Minibinder variants against a bacterial molybdenum cofactor carrier

Target, molybdenum cofactor carrier: MGPDRLRKIVSGGQSGVDRAALDAAIEIGIPCGGWCPWDRYAEDGRIGDRYPLTETPSGETAQRTEWNVRDSGGTLVLTRGEPSGGTALTIRFAKALGRPILVVDLVDAGDPGEVGSWIRRNRIEILNVAGPRESKCPGIYGEASAFLRTVLGAPGKRASSGRRTSRTRRNRT

Starting binder: GFTEEQLKIMFDILKPINDDLKAKVYYAQKEGLDDENEELLDNYVIISIIYNGVMKAYLKALAQ

Predicted starting complex, target first:
Amino acid sequence: MGPDRLRKIVSGGQSGVDRAALDAAIEIGIPCGGWCPWDRYAEDGRIGDRYPLTETPSGETAQRTEWNVRDSGGTLVLTRGEPSGGTALTIRFAKALGRPILVVDLVDAGDPGEVGSWIRRNRIEILNVAGPRESKCPGIYGEASAFLRTVLGAPGKRASSGRRTSRTRRNRT
Amino acid sequence: GFTEEQLKIMFDILKPINDDLKAKVYYAQKEGLDDENEELLDNYVIISIIYNGVMKAYLKALAQ
């Protein structure tokens, strides 16, 4: 296996899984971005400017869904149960475009290690993350956030070389 | 590859088809009928991919 090449996380900016991916990337320090609908639409209001998303010409969410699949090296879908709506459309676009896709059903707890291996095998540099919006799947933001922090924080990370000498307290106590 | 003129013709043909399919997919999803419209969704995905590919190539040709 080659070195970890993941350098960017993208999503559509919607509540739920999309937002969790952007927030996890920001927290861990991985660059993020992606396409969002014109006027930065999401179900919980206009997507905040802190998220470095680019608007598609259309306000229809299908365009940003297609472009995020097209403009990434692979798509990770996080779901609870059977994908439907926009999440199912993401899967259809990934298959039709011949892009790597991995679907993780969080009901089954998922395996962050297998996600990391899948990213390395497919040499994914830009990872698209998709899944249901929060209103469709209440609690999914939290579940996706926790899962993604494990995926993005664990694989390929090593502690820096520690100091070789033990710390000696010269406390005059 | 295709010339700028060929790409424009393809774009002009594809745009109304793509717009029509987008509208039908929007209504199917809004009404909860997308699972009952698998052919529509498959057609839309294919046409959308072709349309956006032609649009990207056309814009690239114009920038040359």

All structures and effects on binding here are computed, not measured, and reflect how a structure prediction model judges each interface.

1. Q29A shortens a glutamine in the binder's first helix that grazes target Gly85, Gly86 and Leu89. The mutation is predicted to impair binding, so the starting design remains the running best. The model cannot place the variant reliably, which suggests that even this light contact helps seat the binder.

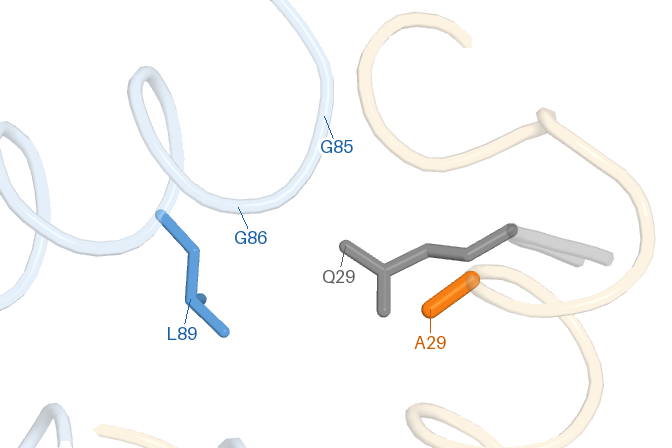
Q29A, with the old side chain in gray, the new one in orange and target Gly85, Gly86 and Leu89 in blue. Only one of the repeated predictions is pictured each time, with dashes for its possible hydrogen bonds; only those that persist from model to model count as bonds in the text.

2. I49K puts a charge on the binder's second helix, where Ile49 rests against target Phe93, Ala96 and Leu97. The calculation disfavors it. No dependable binding mode emerges, probably because lysine is costly to bury in a hydrophobic patch.

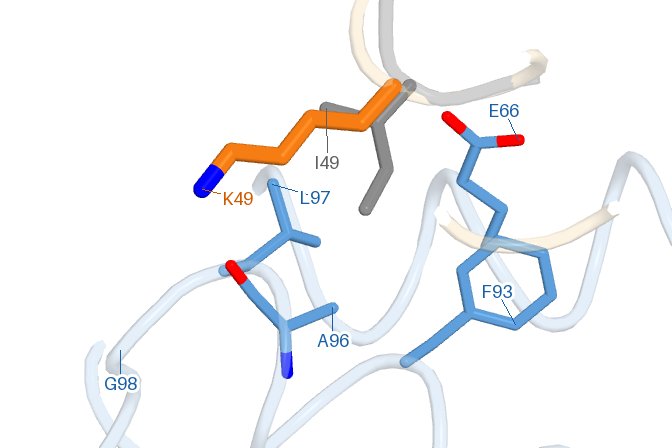
I49K, laid onto the earlier design's pose, near target Glu66, Phe93, Ala96 and Leu97.

3. K22S replaces a first-helix lysine that lies against target Glu60 and forms a salt bridge with it. The modelled interaction gets much stronger, and this design becomes the running best. Ser22 hydrogen bonds to the same glutamate. A short polar side chain may fit here with less crowding or loss of flexibility than lysine.

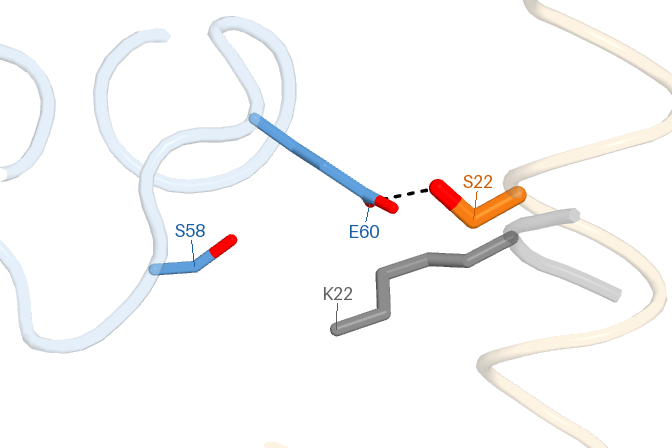
K22S beside target Ser58 and Glu60.

4. I49A cuts back the isoleucine that meets target Phe93, Ala96 and Leu97. This is predicted to destabilize the complex severely and is dropped. The binder's placement becomes uncertain, likely because a methyl group covers too little of the hydrophobic patch.

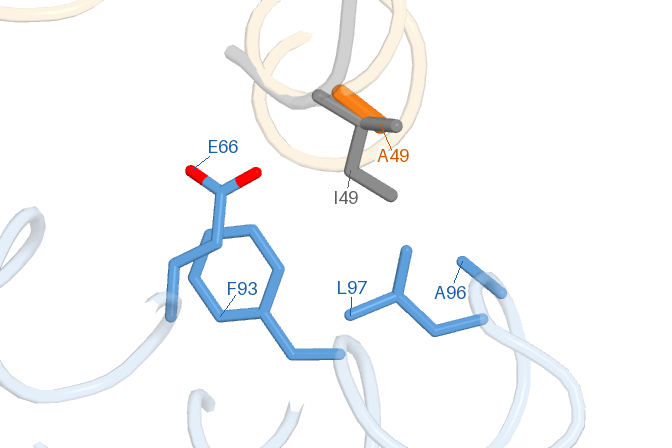
I49A with target Glu66, Phe93, Ala96 and Leu97.

5. I49L exchanges that isoleucine for its isomer at the same patch. The design is strongly disfavored by the calculation, and Ile49 stays. Leucine still reaches target Phe93 and Leu97, and touches Glu66 instead of Ala96. These contacts hardly explain so large an effect; isoleucine's branching pattern may simply fit better.

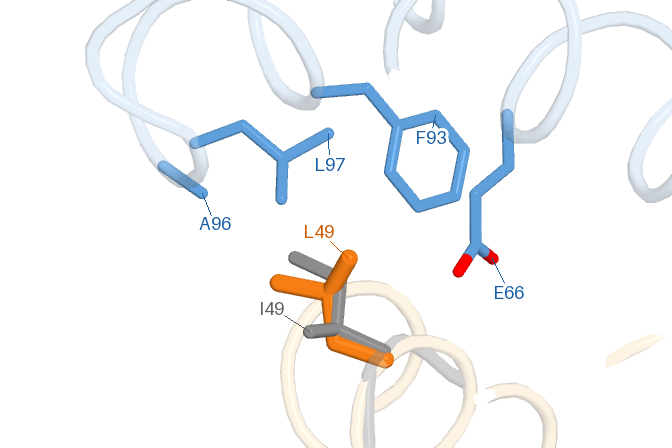
I49L with target Glu66, Phe93, Ala96 and Leu97.

6. E38D/L41I alters two second-helix residues at target Arg92, which Glu38 only brushes and Leu41 leans on. Predicted binding is essentially unchanged, and neither mutation is kept. Asp38 forms a salt bridge with Arg92 while Ile41 preserves the packing. The bridge may add little because binder Asp42 already pairs with this arginine.

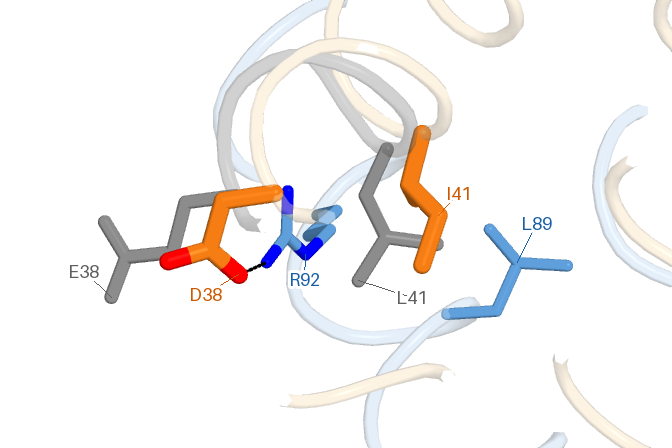
E38D/L41I near target Leu89 and Arg92.

7. Y26K/K56E changes first-helix Tyr26, which has no lasting contact with the target, and second-helix Lys56, which sits near the like charge of target Arg70. The pair is predicted to improve binding greatly and joins K22S in the running best. Lys26 forms a salt bridge with target Glu60, and Glu56 forms one with Arg70 while lying against Trp67. Nearby contacts rearrange: binder Met55 reaches target Pro57, binder Ile49 trades target Ala96 for Glu66, and binder Ser48 loses its hydrogen bond to Glu66. Better charge matching is the likely cause, though neither mutation can be credited alone.

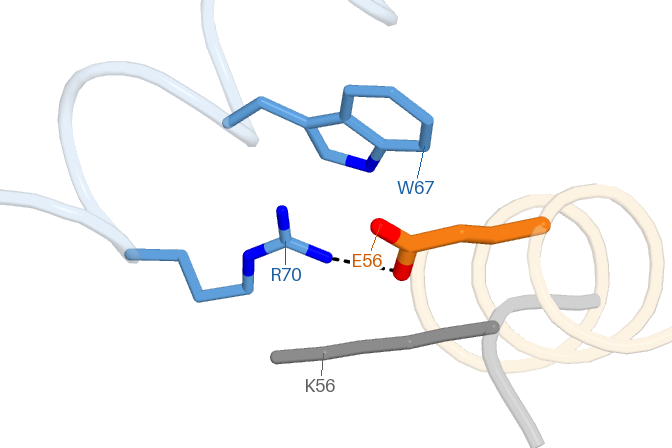
K56E beside target Trp67 and Arg70.

8. Q29R/N52E replaces Gln29, now hydrogen bonded to the backbone of target Gly85, and second-helix Asn52, which hydrogen bonds to target Gln63 and Glu66 and contacts Trp67. The modelled interaction gets much weaker, and the pair is dropped. The binder shifts, with Arg29 engaging target Glu82 and the Pro83 backbone, and Glu52 engaging target Ser84 and Lys136. Binder Ser22, Tyr44 and Ile49 lose contacts, so the new salt bridges seem to come at the expense of a better overall fit.

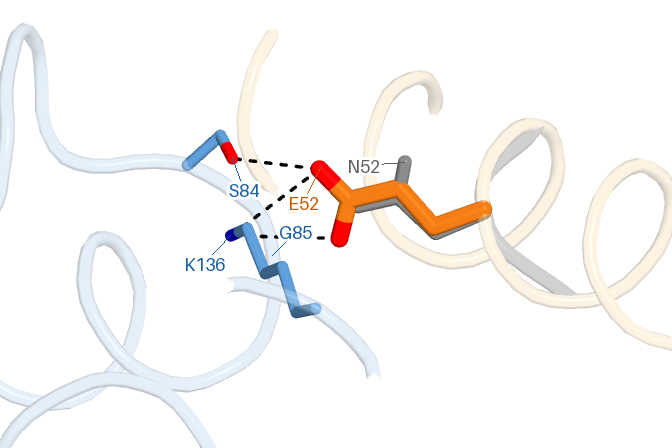
N52E, with the old binder laid onto the new pose, near target Ser84, Gly85 and Lys136.

9. L41V/N52E shortens the leucine on target Arg92 and again puts an acid in place of the asparagine at target Gln63, Glu66 and Trp67. It is predicted to diminish binding and is not kept. Val41 still touches Arg92. Glu52 hydrogen bonds to Gln63 and Trp67 but lies close to Glu66, so charge repulsion may contribute, as may valine's smaller surface.

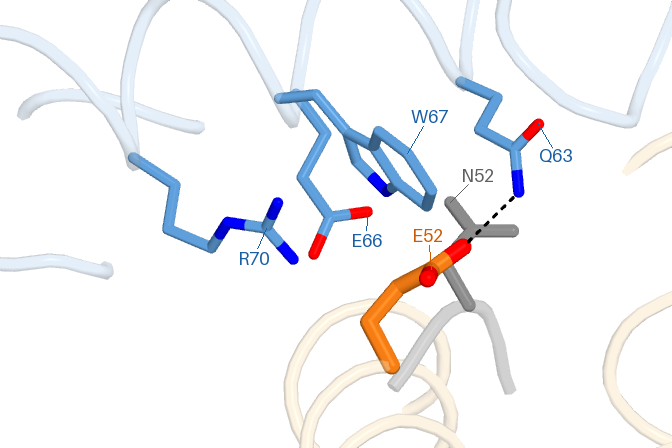
N52E among target Gln63, Glu66, Trp67 and Arg70.

10. V45F/N52V enlarges a second-helix valine nestled against target Arg92 and Phe93, and removes the amide that bonds to target Gln63 and Glu66. The calculation heavily disfavors the design, leaving the running best unchanged. The model finds no convincing arrangement for the complex. Crowding by Phe45, lost hydrogen bonds at position 52, or both could be responsible.

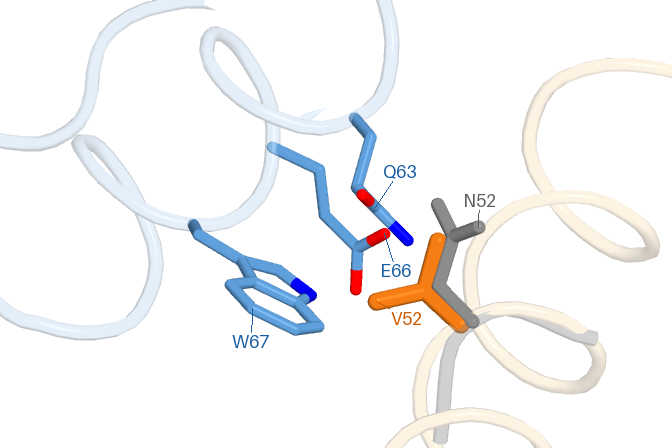
N52V, laid onto the earlier design's pose, near target Gln63, Glu66 and Trp67.

11. D34E/D35K changes the loop between the binder's helices, where Asp34 hydrogen bonds to the backbone of target Gly85 and Asp35 has no regular target partner. This is predicted to stabilize the complex, and both mutations enter the running best. Glu34 keeps the backbone bond and also rests on target Ser84, while Lys35 forms a salt bridge with target Glu82. The longer reach and the complementary charge may both help.

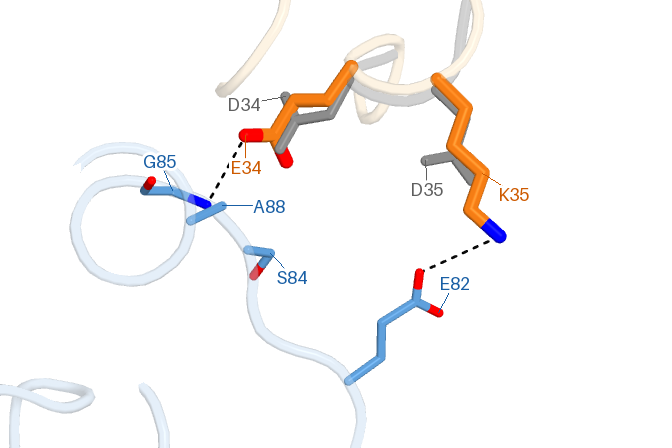
D34E/D35K near target Glu82, Ser84, Gly85 and Ala88.

12. I46F places a ring on the second helix, where Ile46 just skims target Ala96. The modelled interaction stays about the same, and the mutation is left out. Phe46 makes no consistent contact with the target, suggesting that this position is peripheral.

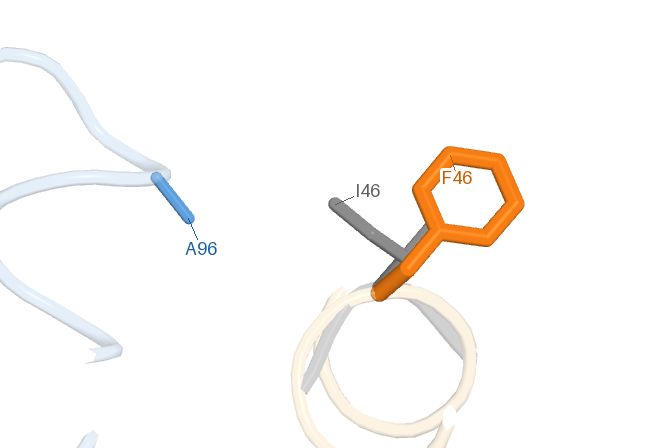
I46F near target Ala96.

13. Y44F/N52F removes the hydroxyl from second-helix Tyr44, which sits on target Ala62 and Leu89, and replaces the asparagine bonded to target Gln63 and Glu66. The calculation shows no clear preference, so the running best stands. Phe44 keeps the tyrosine's contacts, and Phe52 spreads over target Glu60, Ala62, Gln63 and Glu66. That packing may offset the loss of the hydrogen bonds and of binder Lys26's salt bridge.

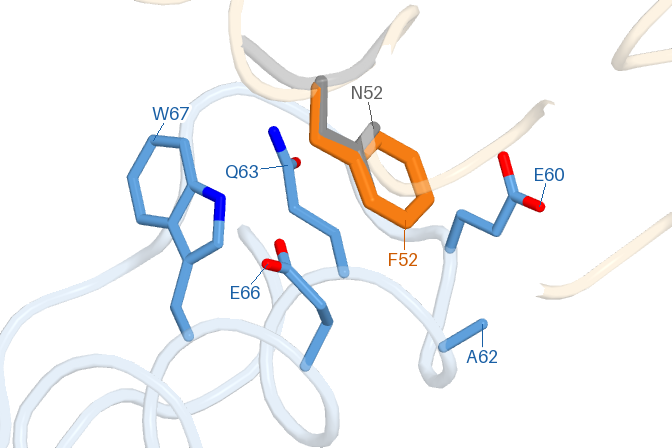
N52F among target Glu60, Ala62, Gln63, Glu66 and Trp67.

14. E34L/Y44V replaces the loop glutamate at target Ser84 and Gly85, and the tyrosine on target Ala62 and Leu89. Together they are predicted to impair binding sharply and are dropped. Leu34 only grazes Gly85, and Val44 scarcely reaches Leu89. Losing the backbone hydrogen bond and the aromatic packing probably outweighs gains elsewhere, including a salt bridge from binder Glu38 to target Arg92.

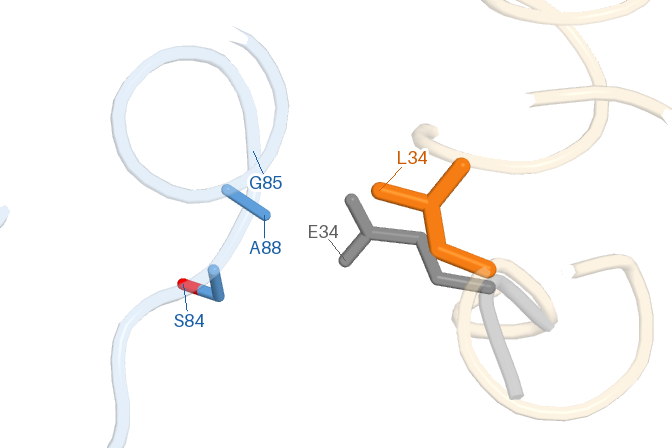
E34L beside target Ser84, Gly85 and Ala88.

15. E34D/L41V shortens both the glutamate at target Ser84 and Gly85 and the leucine on target Arg92. The modelled interaction weakens, and neither mutation carries forward. Val41 stays on Arg92, but Asp34 retains only faint contact with Gly85. Reduced reach at either site could matter, although aspartate did make the backbone bond before design 11.

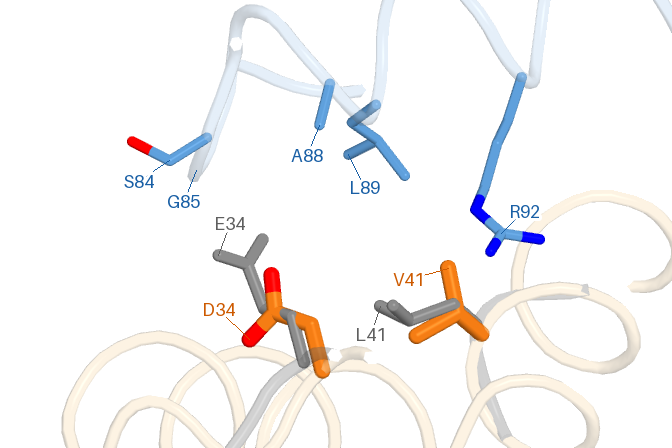
E34D/L41V near target Ser84, Gly85, Leu89 and Arg92.

16. L41N/D42N changes two second-helix partners of target Arg92: the leucine lying along it and the aspartate paired with its charge. The design is predicted to destabilize the complex and is set aside. Asn41 still contacts the arginine, and Asn42 hydrogen bonds to it. Neutral amides are probably a poor substitute for a hydrophobic surface combined with a salt bridge.

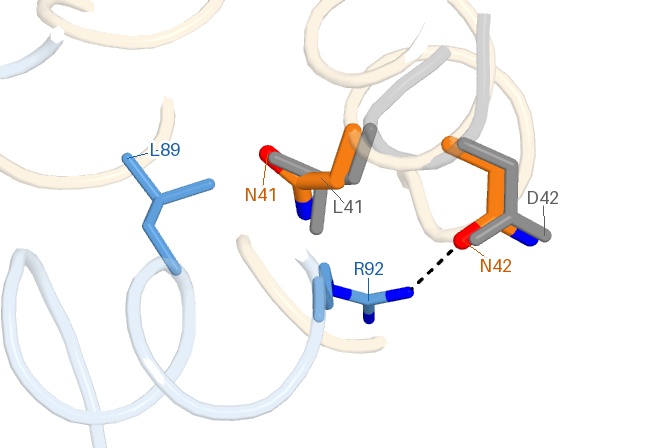
L41N/D42N near target Leu89 and Arg92.

17. L41F/N52F puts rings in place of the leucine on target Arg92 and the asparagine at target Gln63, Glu66 and Trp67. Predicted binding holds roughly level, and the running best is retained. Phe41 rests on Arg92, and Phe52 covers target Glu60, Ala62, Gln63, Glu66 and Trp67. Binder Lys26 loses its salt bridge to Glu60 while binder Asn18 and Tyr44 gain hydrogen bonds to it, so gains and losses may cancel.

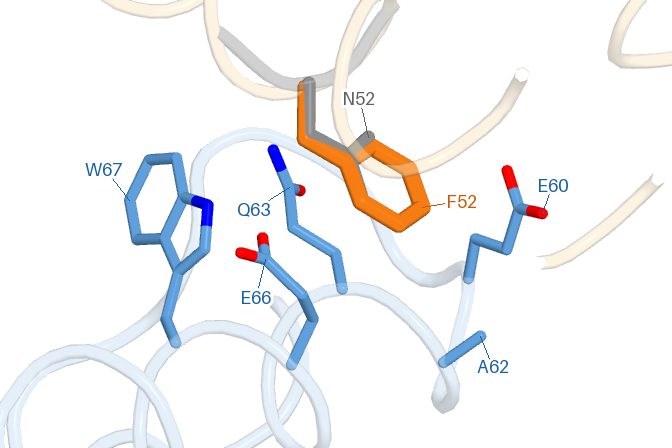
N52F with target Glu60, Ala62, Gln63, Glu66 and Trp67.

The best overall is design 11, which carries K22S/Y26K/D34E/D35K/K56E and is predicted to bind far better than the start, with a confidently modelled interface.

Final binder: GFTEEQLKIMFDILKPINDDLSAKVKYAQKEGLEKENEELLDNYVIISIIYNGVMEAYLKALAQ

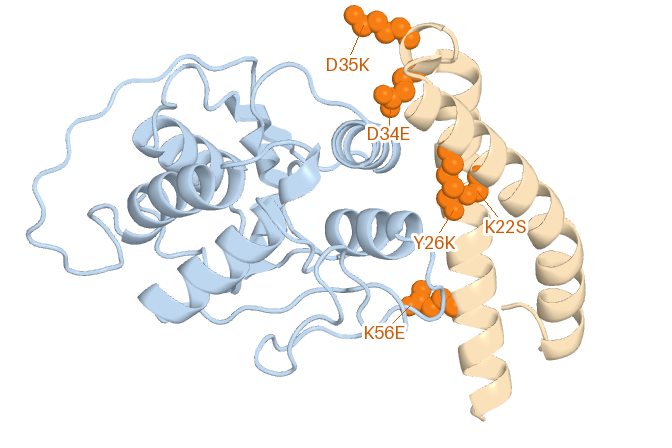
The final complex, with the target in pale blue, the binder in pale orange and the side chains that differ from the start as orange spheres.

Against this target, the predictions favor a hydrophobic face on the binder's second helix. Ile49, on target Phe93 and Leu97, appears especially demanding, since lysine, alanine and even leucine are disfavored. Beside it, Val45 meets target Arg92 and Phe93, and an aromatic residue at 44 covers target Ala62 and Leu89. Target Arg92 seems best served by Asp42 together with leucine, isoleucine or phenylalanine at 41. At binder position 52, facing target Gln63, Glu66 and Trp67, asparagine supplies hydrogen bonds and phenylalanine appears tolerated.

Around this core, the calculation favors complementary charges: binder Lys26 with target Glu60, binder Lys35 with target Glu82, and binder Glu56 with target Arg70. It also favors binder Gln29 and Glu34 along the target's Ser84–Gly85 loop, and serine over lysine at 22, although Ser22 is not among the final design's steady contacts.

The predictions argue against replacing Ile49 or trimming Gln29 to alanine. They also disfavor designs with Arg29, Leu34 or Asp34, Val41 or Asn41, Asn42, Val44, Phe45, and Glu52 or Val52 in the binder, though these mutations come only in pairs and their separate effects are unresolved. A new salt bridge does not by itself ensure better predicted binding, particularly when the binder has to shift to make it.